# Antibody variants against a Flavobacteriaceae sensor histidine kinase

Target, a sensor histidine kinase from Flavobacteriaceae (possibly a single domain): MSELQLKALRFQMNPHFVFNSLSAIQYYIGENNFEASETYLVKFSKLIRQFFELSKENEISLATEISVLNNYLEIEKLRFKEKLNFTINIDEKLDKESITIPTMLLQPILENAVNHGGVFNKMDNGLITLNFVNISPLAFKVEIIDDGVGFVNTKKGHTRKLNLQMF

Starting antibody Fv (heavy chain H: and light chain L:, each numbered sequentially): VH: EVQLVQSGAEVKKPGSSVKVSCKASGGFFSIAVINWVRQAPGQGLEWMGGIVLILDIANYAQKFQGRVTITADESTSTAYMELSSLRSEDTAVYFCAREFFLLMQGMDIWGQGTMVTVSS VL: QSVLTQPPSASGTPGLRVTISCSGSSSNIGSNLVNWYQHLPGTAPKLLIHSNNQRPSGVPDRFSGSKSGTSASLAISGLQSEDEADYYCAAEDDSTNAVVFGGGTKLTVL

Folding the sequences together gives this model.
Amino acid sequence: MSELQLKALRFQMNPHFVFNSLSAIQYYIGENNFEASETYLVKFSKLIRQFFELSKENEISLATEISVLNNYLEIEKLRFKEKLNFTINIDEKLDKESITIPTMLLQPILENAVNHGGVFNKMDNGLITLNFVNISPLAFKVEIIDDGVGFVNTKKGHTRKLNLQMF
Amino acid sequence: EVQLVQSGAEVKKPGSSVKVSCKASGGFFSIAVINWVRQAPGQGLEWMGGIVLILDIANYAQKFQGRVTITADESTSTAYMELSSLRSEDTAVYFCAREFFLLMQGMDIWGQGTMVTVSS
Amino acid sequence: QSVLTQPPSASGTPGLRVTISCSGSSSNIGSNLVNWYQHLPGTAPKLLIHSNNQRPSGVPDRFSGSKSGTSASLAISGLQSEDEADYYCAAEDDSTNAVVFGGGTKLTVL
């Protein structure tokens, strides 16, 4: 039973995120910044436990998915040492506890946005914006916006939009 | 610096149990998998099981299922392996070894080994 | 009766190259990463190669690993007397959800 969940977790996890998180913890220990390393470790452990518990669910509440996205972004904010910031805007008309979505639908899209913004905005403050917008009683939209400033003037920020049906 | 320090050698009678400790120093205990590997005299390395500390889940080799229990104490950064119903063929050096959970990069830090001798 | 098959011994001449083979199946080497351990009797094993062909910090570049199909190989070039040791391949096995080792290869430097 647990072995199947462990395999599912290993399959779902982004290896870059895992490697980067462990490297950040190692960095703080090497700097004798044990408070930061402990904070990072606690947040990373919490997120891994969330992923493990969710790995057996086909659908979860929107509220639960947003909690996972928030916890992920808090970890990335620590890794980028305040060079990455984020905001999550949720239309008050959305009943996020009642709405369900496929498990981990939004997580890979957000990870992609962080990778583009973080890689290309290492010298400037980056912003990731998540907007959850009510369209109708049966539909809402998710926007994941990064302001990725590239290394050359040809790189622009990206917006990723998903229109989702409420069933 | 990360080290794994194991408890001292043990001499046991058949039918009894042994509990070997593995204390970690340095950070990273909670994100580790602590594996237990043994080597009987003249034999190769044999994996017994491991504990995924972040999830508190232990897995065991089928050969040892029912006889081995692997546990950990986060507050002391110590993992334990208990092997019950000991037989003479359980005479071996027992190692603990760390790997990082989800990195799949092998066991990079090993304890010094604990000799367990089972004789009447 | 190791799950992974290695020759029980190998030998080589200082300065030359030696290889150590490791044969498995689709459920272990065929589907999973291979690690190699160096073991000097009386000491703890040491991780020598991980992820088929990656060297941890501090491992000399004369050690290399490779994998093809269900088989893996460790190569040691510029062989030195200090390379006399037992060498083990290891991988996860998907059918048993366990780590499996080769039987070990005793390398002698002549």

All structures, and all judgments of whether a mutation strengthens, weakens or maintains binding, are computed rather than measured.

## H: isoleucine 54 to arginine, H: leucine 102 to threonine, L: asparagine 97 to valine

The starting design is the first baseline. H:Ile54 in CDR-H2 touches target Phe44, Ser45 and Ile48 and has a backbone hydrogen bond with Arg49. H:Leu102 in CDR-H3 meets target Arg10, Met13 and Val18, while L:Asn97 in CDR-L3 hydrogen-bonds to target Glu3 and Lys7. What do these mutations do together?

Prediction: Predicted affinity is far lower, and the model cannot place the antibody reliably. Putting polar groups at two hydrophobic contacts may be costly, but no single mutation can be blamed.

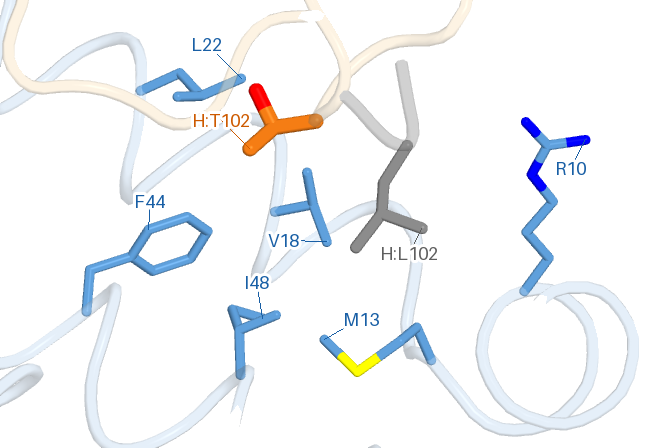
H: leucine 102 to threonine, overlaid on the baseline's pose near target Arg10, Met13 and Val18, with the old side chain gray, the new one orange and target residues blue. Only one of the repeated predictions is pictured each time, with dashes for its possible hydrogen bonds; the text follows the consensus of the predictions, so the two can differ.

## H: methionine 104 to glycine

H:Met104 in CDR-H3 rests against target Arg10. What happens without its side chain?

Prediction: Predicted binding is weaker, with no dependable pose. Glycine offers the arginine little surface and may also loosen the loop.

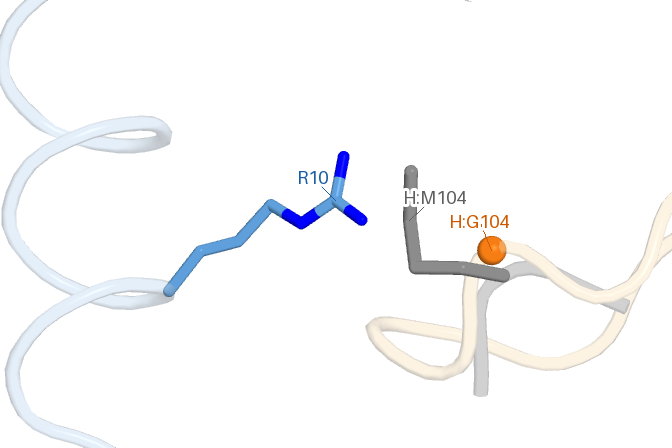
H: methionine 104 to glycine, beside target Arg10.

## H: leucine 103 to tyrosine

H:Leu103 in CDR-H3 lies against target Val18, Phe19 and Leu22. How does an aromatic ring fare here?

Prediction: This variant is much less likely to bind, by the model, and its placement is uncertain. Tyrosine may be too bulky for this nonpolar patch, or its hydroxyl may lack a partner.

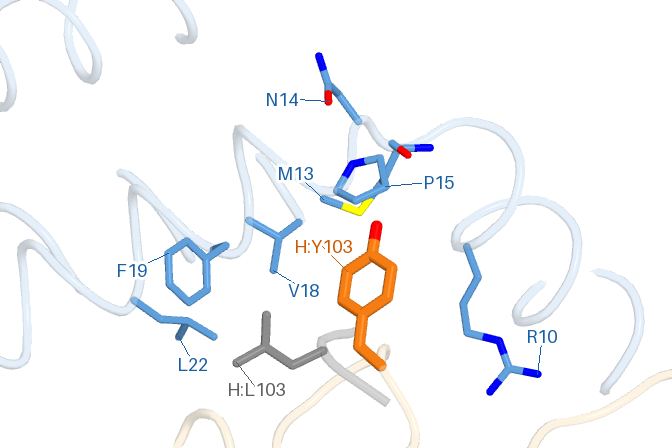
H: leucine 103 to tyrosine, with target Val18, Phe19 and Leu22.

## H: isoleucine 54 to tyrosine

H:Ile54 sits against the target helix carrying Phe44, Ser45 and Ile48. What does a larger side chain do?

Prediction: The mutation is predicted to be strongly deleterious, and no convincing complex emerges. There is probably too little room for a ring so close to the helix.

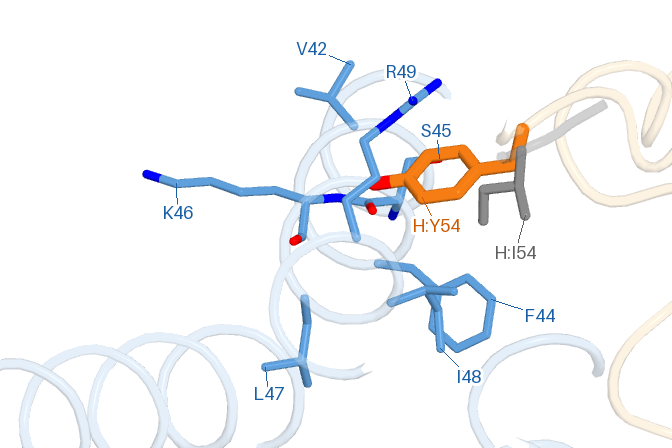
H: isoleucine 54 to tyrosine, overlaid on the baseline's pose near target Phe44, Ser45, Ile48 and Arg49.

## L: aspartate 94 to isoleucine

L:Asp94 in CDR-L3 has a backbone hydrogen bond with target Lys7. Does the side chain matter?

Prediction: Predicted affinity decreases, and the binding mode is unresolved. A backbone bond alone does not explain this, though a branched, nonpolar residue might disturb the loop or suit the lysine's surroundings poorly.

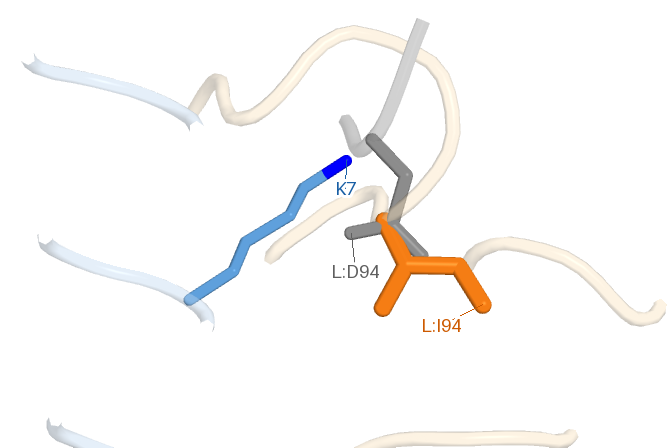
L: aspartate 94 to isoleucine, beside target Lys7.

## H: phenylalanine 28 to serine

H:Phe28 in CDR-H1 covers target Ile25, Gln26 and Ile29. What follows from a small polar replacement?

Prediction: The antibody is less likely to bind, by the model, which settles on no clear pose. Serine probably leaves the target's isoleucines uncovered.

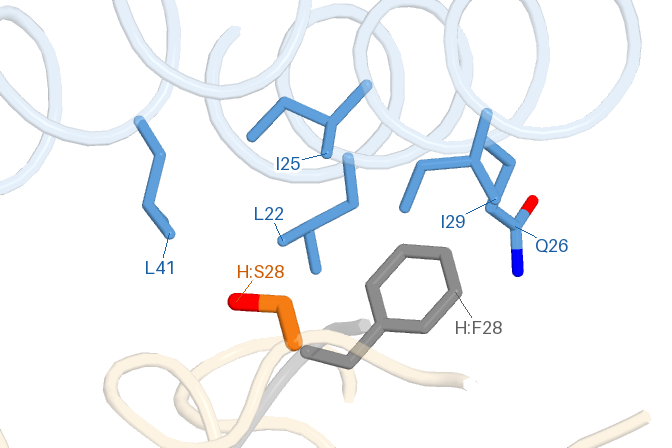
H: phenylalanine 28 to serine, overlaid on the baseline's pose near target Ile25, Gln26 and Ile29.

## H: isoleucine 57 to phenylalanine

H:Ile57 in CDR-H2 nestles among target Ser2, Leu6 and Phe52. How does a larger hydrophobic residue compare?

Prediction: Predicted binding is much weaker, without a trustworthy structure. Both residues are nonpolar, so size or shape is the likely problem.

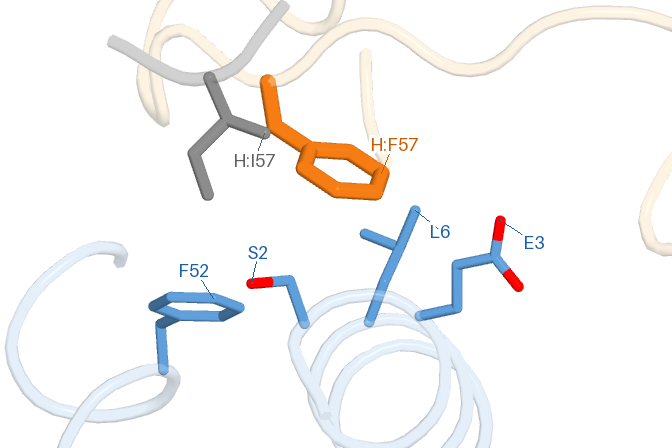
H: isoleucine 57 to phenylalanine, with target Ser2, Leu6 and Phe52.

## L: aspartate 94 to asparagine

L:Asp94 carries a negative charge near target Lys7, its backbone hydrogen-bond partner. What does removing the charge do?

Prediction: The mutation is predicted to be neutral, and the baseline stays. The backbone bond survives. Given the isoleucine result, polarity or shape seems to matter more here than charge.

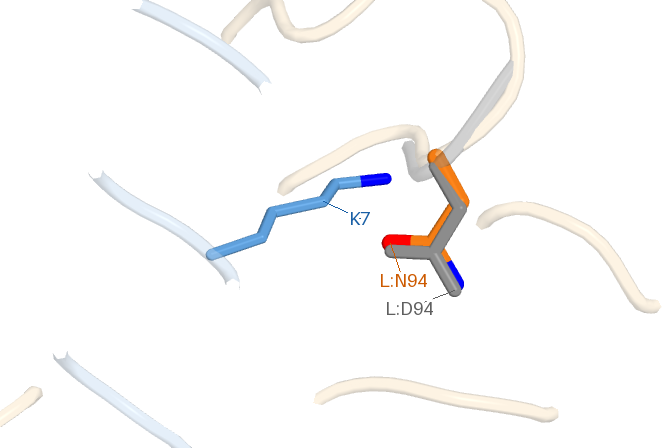
L: aspartate 94 to asparagine, beside target Lys7.

## H: leucine 55 to tyrosine

H:Leu55 in CDR-H2 leans on target Arg49 and Phe52. How does tyrosine fare with these neighbors?

Prediction: Predicted affinity decreases sharply, and the antibody's position is in doubt. Tyrosine can stack with arginine and phenylalanine, but this site may lack the space or geometry for it.

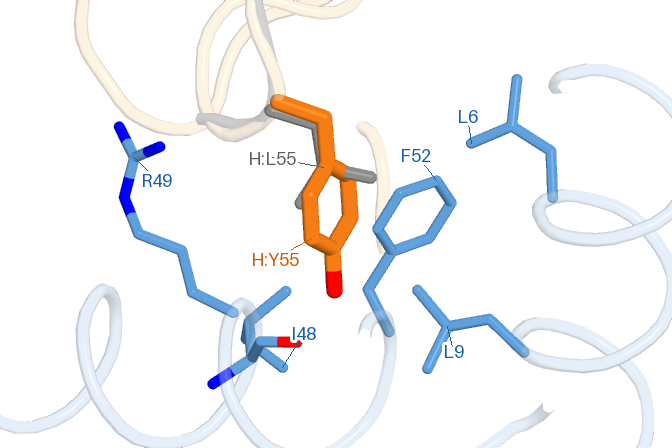
H: leucine 55 to tyrosine, overlaid on the baseline's pose near target Arg49 and Phe52.

## L: asparagine 97 to tryptophan

L:Asn97 touches target Glu3 and hydrogen-bonds to both it and Lys7. What does a bulky ring change?

Prediction: Predicted affinity is about the same, so the mutation is not kept. L:Trp97 loses the hydrogen bonds but lies against target Glu3, Leu4 and Lys7, and L:Asp94 gains a salt bridge with that lysine. These gains may offset the loss.

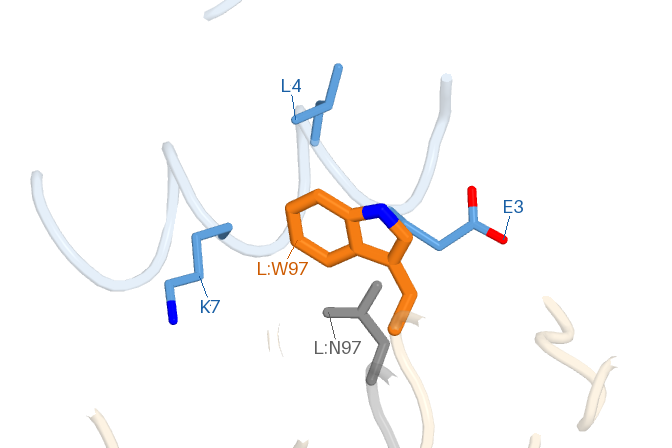
L: asparagine 97 to tryptophan, with target Glu3, Leu4 and Lys7.

## H: leucine 102 to tyrosine

H:Leu102 fits among target Arg10, Met13 and Val18. What is the effect of enlarging it?

Prediction: Predicted affinity is far lower, and no credible pose is found. As at the neighboring position, the space seems better matched to leucine than to a long, rigid ring.

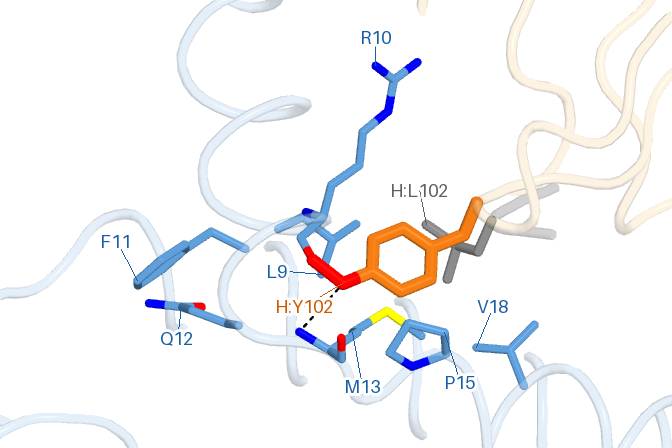
H: leucine 102 to tyrosine, with target Arg10, Met13 and Val18.

## L: asparagine 97 to serine

L:Asn97 reaches target Glu3 and Lys7 with hydrogen bonds. What if it is shortened?

Prediction: Predicted binding is essentially unchanged, and the baseline stands. L:Ser97 still touches target Glu3 but loses the hydrogen bonds. L:Asp94 again forms a salt bridge with target Lys7, and H:Leu102 reaches target Leu9. Tolerance of both serine and tryptophan suggests an open position whose hydrogen bonds are replaceable.

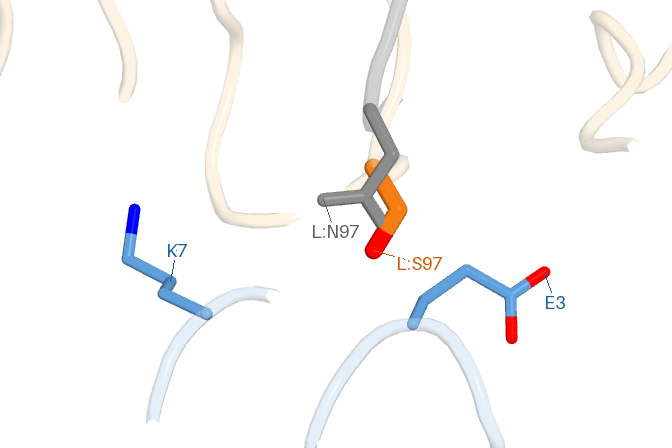
L: asparagine 97 to serine, with target Glu3 and Lys7.

## H: isoleucine 54 to valine

H:Ile54 contacts target Phe44, Ser45 and Ile48, with a backbone hydrogen bond to Arg49. What does trimming one carbon do?

Prediction: Predicted affinity increases, and this variant becomes the baseline. H:Val54 touches target Ser45, Ile48 and Arg49, giving up Phe44 and, in this structure, the hydrogen bond. Elsewhere, H:Phe28 reaches target Leu22, H:Asn59 reaches target Glu3 and H:Leu102 reaches target Ile48. A smaller residue may let the antibody settle closer, consistent with tyrosine's poor showing here.

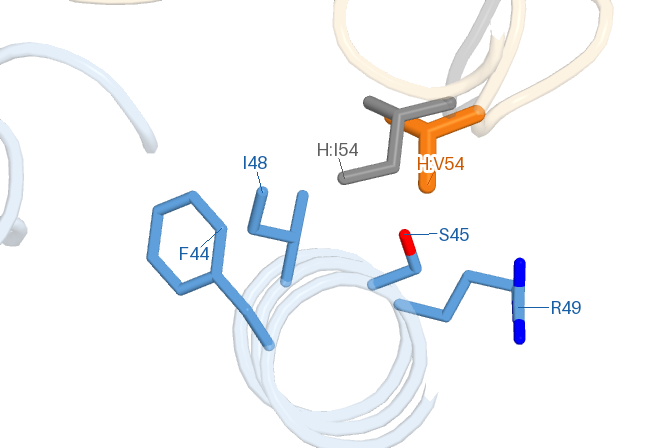
H: isoleucine 54 to valine, with target Phe44, Ser45, Ile48 and Arg49.

## H: serine 30 to valine, H: isoleucine 31 to leucine, L: asparagine 97 to aspartate

In the baseline's CDR-H1, H:Ser30 hydrogen-bonds to target Ser45, and H:Ile31 meets target Leu22, Leu41 and Phe44. L:Asn97 touches target Glu3 and hydrogen-bonds to Lys7. What do these mutations do together?

Prediction: Predicted binding is stronger, and all three join H:Val54 in the baseline. H:Val30 trades the hydrogen bond for contact with target Leu41, while H:Leu31 keeps the same partners. L:Asp97 forms a salt bridge with target Lys7 but sits near the like charge of Glu3, and H:Phe28 loses target Leu22. Added hydrophobic contact and the salt bridge could both help, but their contributions cannot be separated.

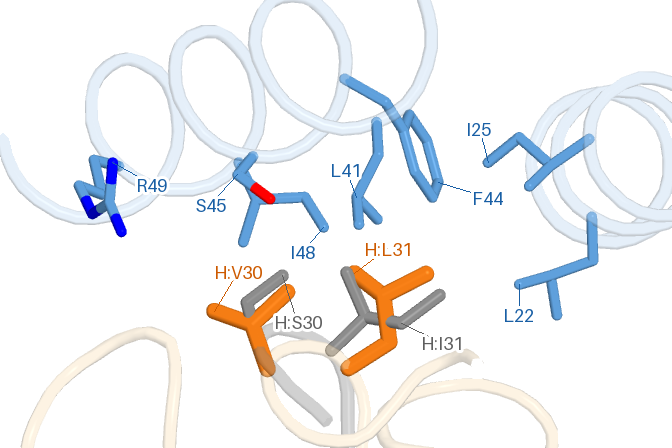
H: isoleucine 31 to leucine and H: serine 30 to valine, with target Leu22, Leu41, Phe44 and Ser45.

## H: asparagine 59 to tyrosine

H:Asn59 in CDR-H2 touches target Glu3. How does a ring compare?

Prediction: The change is predicted to be neutral and is not carried forward. H:Tyr59 still meets target Glu3, H:Val52 gains contact with target Leu6, and L:Asp97 no longer sits so near Glu3's charge. These favorable-looking shifts bring no clear predicted gain, and the contacts do not show why.

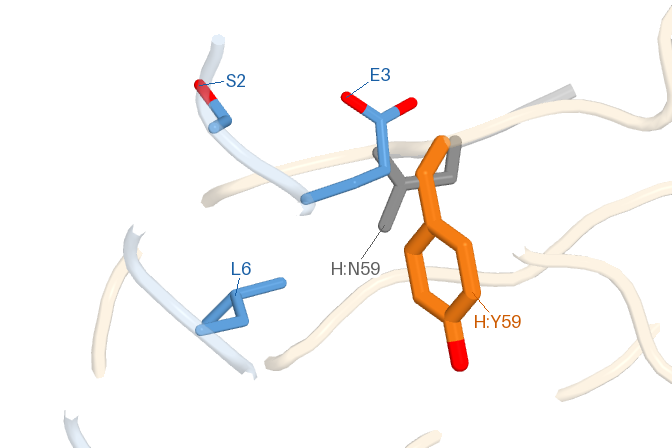
H: asparagine 59 to tyrosine, with target Ser2, Glu3 and Leu6.

## H: phenylalanine 28 to leucine

H:Phe28 lies across target Ile25, Gln26 and Ile29. What does an aliphatic replacement do?

Prediction: Predicted affinity is higher, and the mutation is kept. H:Leu28 has the same partners, so the contacts alone do not explain the gain. Leucine may fit the helix more comfortably while preserving the nonpolar cover that serine lacks.

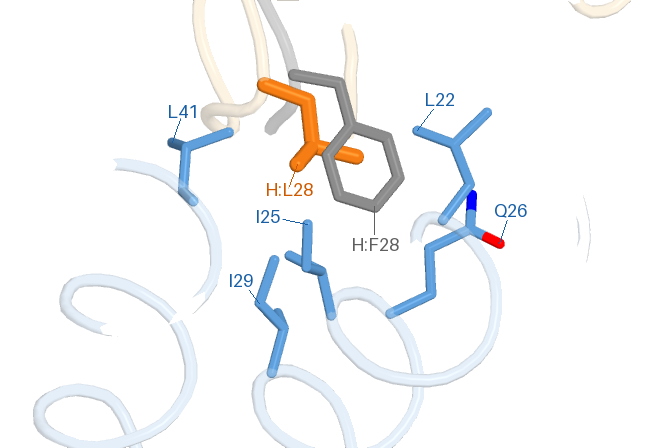
H: phenylalanine 28 to leucine, with target Ile25, Gln26 and Ile29.

## The resulting design

The last variant is the best overall, carrying H:Leu28, H:Val30, H:Leu31, H:Val54 and L:Asp97. Its predicted affinity is far higher than the starting design's, and its interface is modelled with confidence, including a restored backbone hydrogen bond between H:Val54 and target Arg49.

Final sequence: VH: EVQLVQSGAEVKKPGSSVKVSCKASGGLFVLAVINWVRQAPGQGLEWMGGIVLVLDIANYAQKFQGRVTITADESTSTAYMELSSLRSEDTAVYFCAREFFLLMQGMDIWGQGTMVTVSS VL: QSVLTQPPSASGTPGLRVTISCSGSSSNIGSNLVNWYQHLPGTAPKLLIHSNNQRPSGVPDRFSGSKSGTSASLAISGLQSEDEADYYCAAEDDSTDAVVFGGGTKLTVL

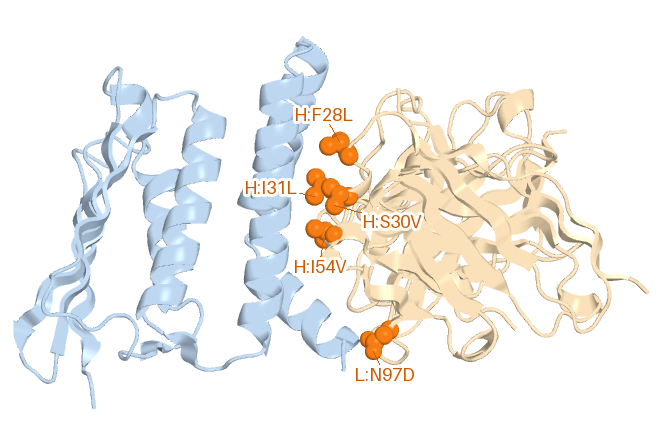
The whole final complex, with the target pale blue, the antibody pale orange and side chains that differ from the start as orange spheres.

## What this target wants from a binder

The predictions favor compact hydrophobic side chains against the target's largely helical face. In CDR-H1, H:Leu28 covers target Ile25 and Ile29, while H:Val30 and H:Leu31, tested only within a combined change, cover target Leu22, Leu41 and Phe44 between them. In CDR-H2, H:Val54, H:Leu55 and H:Ile57 span target Leu6, Ile48, Arg49 and Phe52. In CDR-H3, H:Leu102 and H:Leu103 meet target Met13, Val18, Phe19 and Leu22. H:Phe100 and H:Phe101 also make hydrophobic contacts but remain untested.

The light chain handles the charged patch, with salt bridges from L:Glu92 to target Arg10 and from L:Asp97 to target Lys7. Position L:94 accepts aspartate or asparagine, L:97 tolerates very different sizes, and H:59 can take tyrosine.

The predictions argue most strongly against tyrosine at H:54, H:55, H:102 and H:103, and phenylalanine at H:57. They also disfavor serine at H:28, isoleucine at L:94 and glycine at H:104, although the last two positions make no direct contact in the final model. At the hydrophobic core, predicted binding depends on close fit more than on added bulk.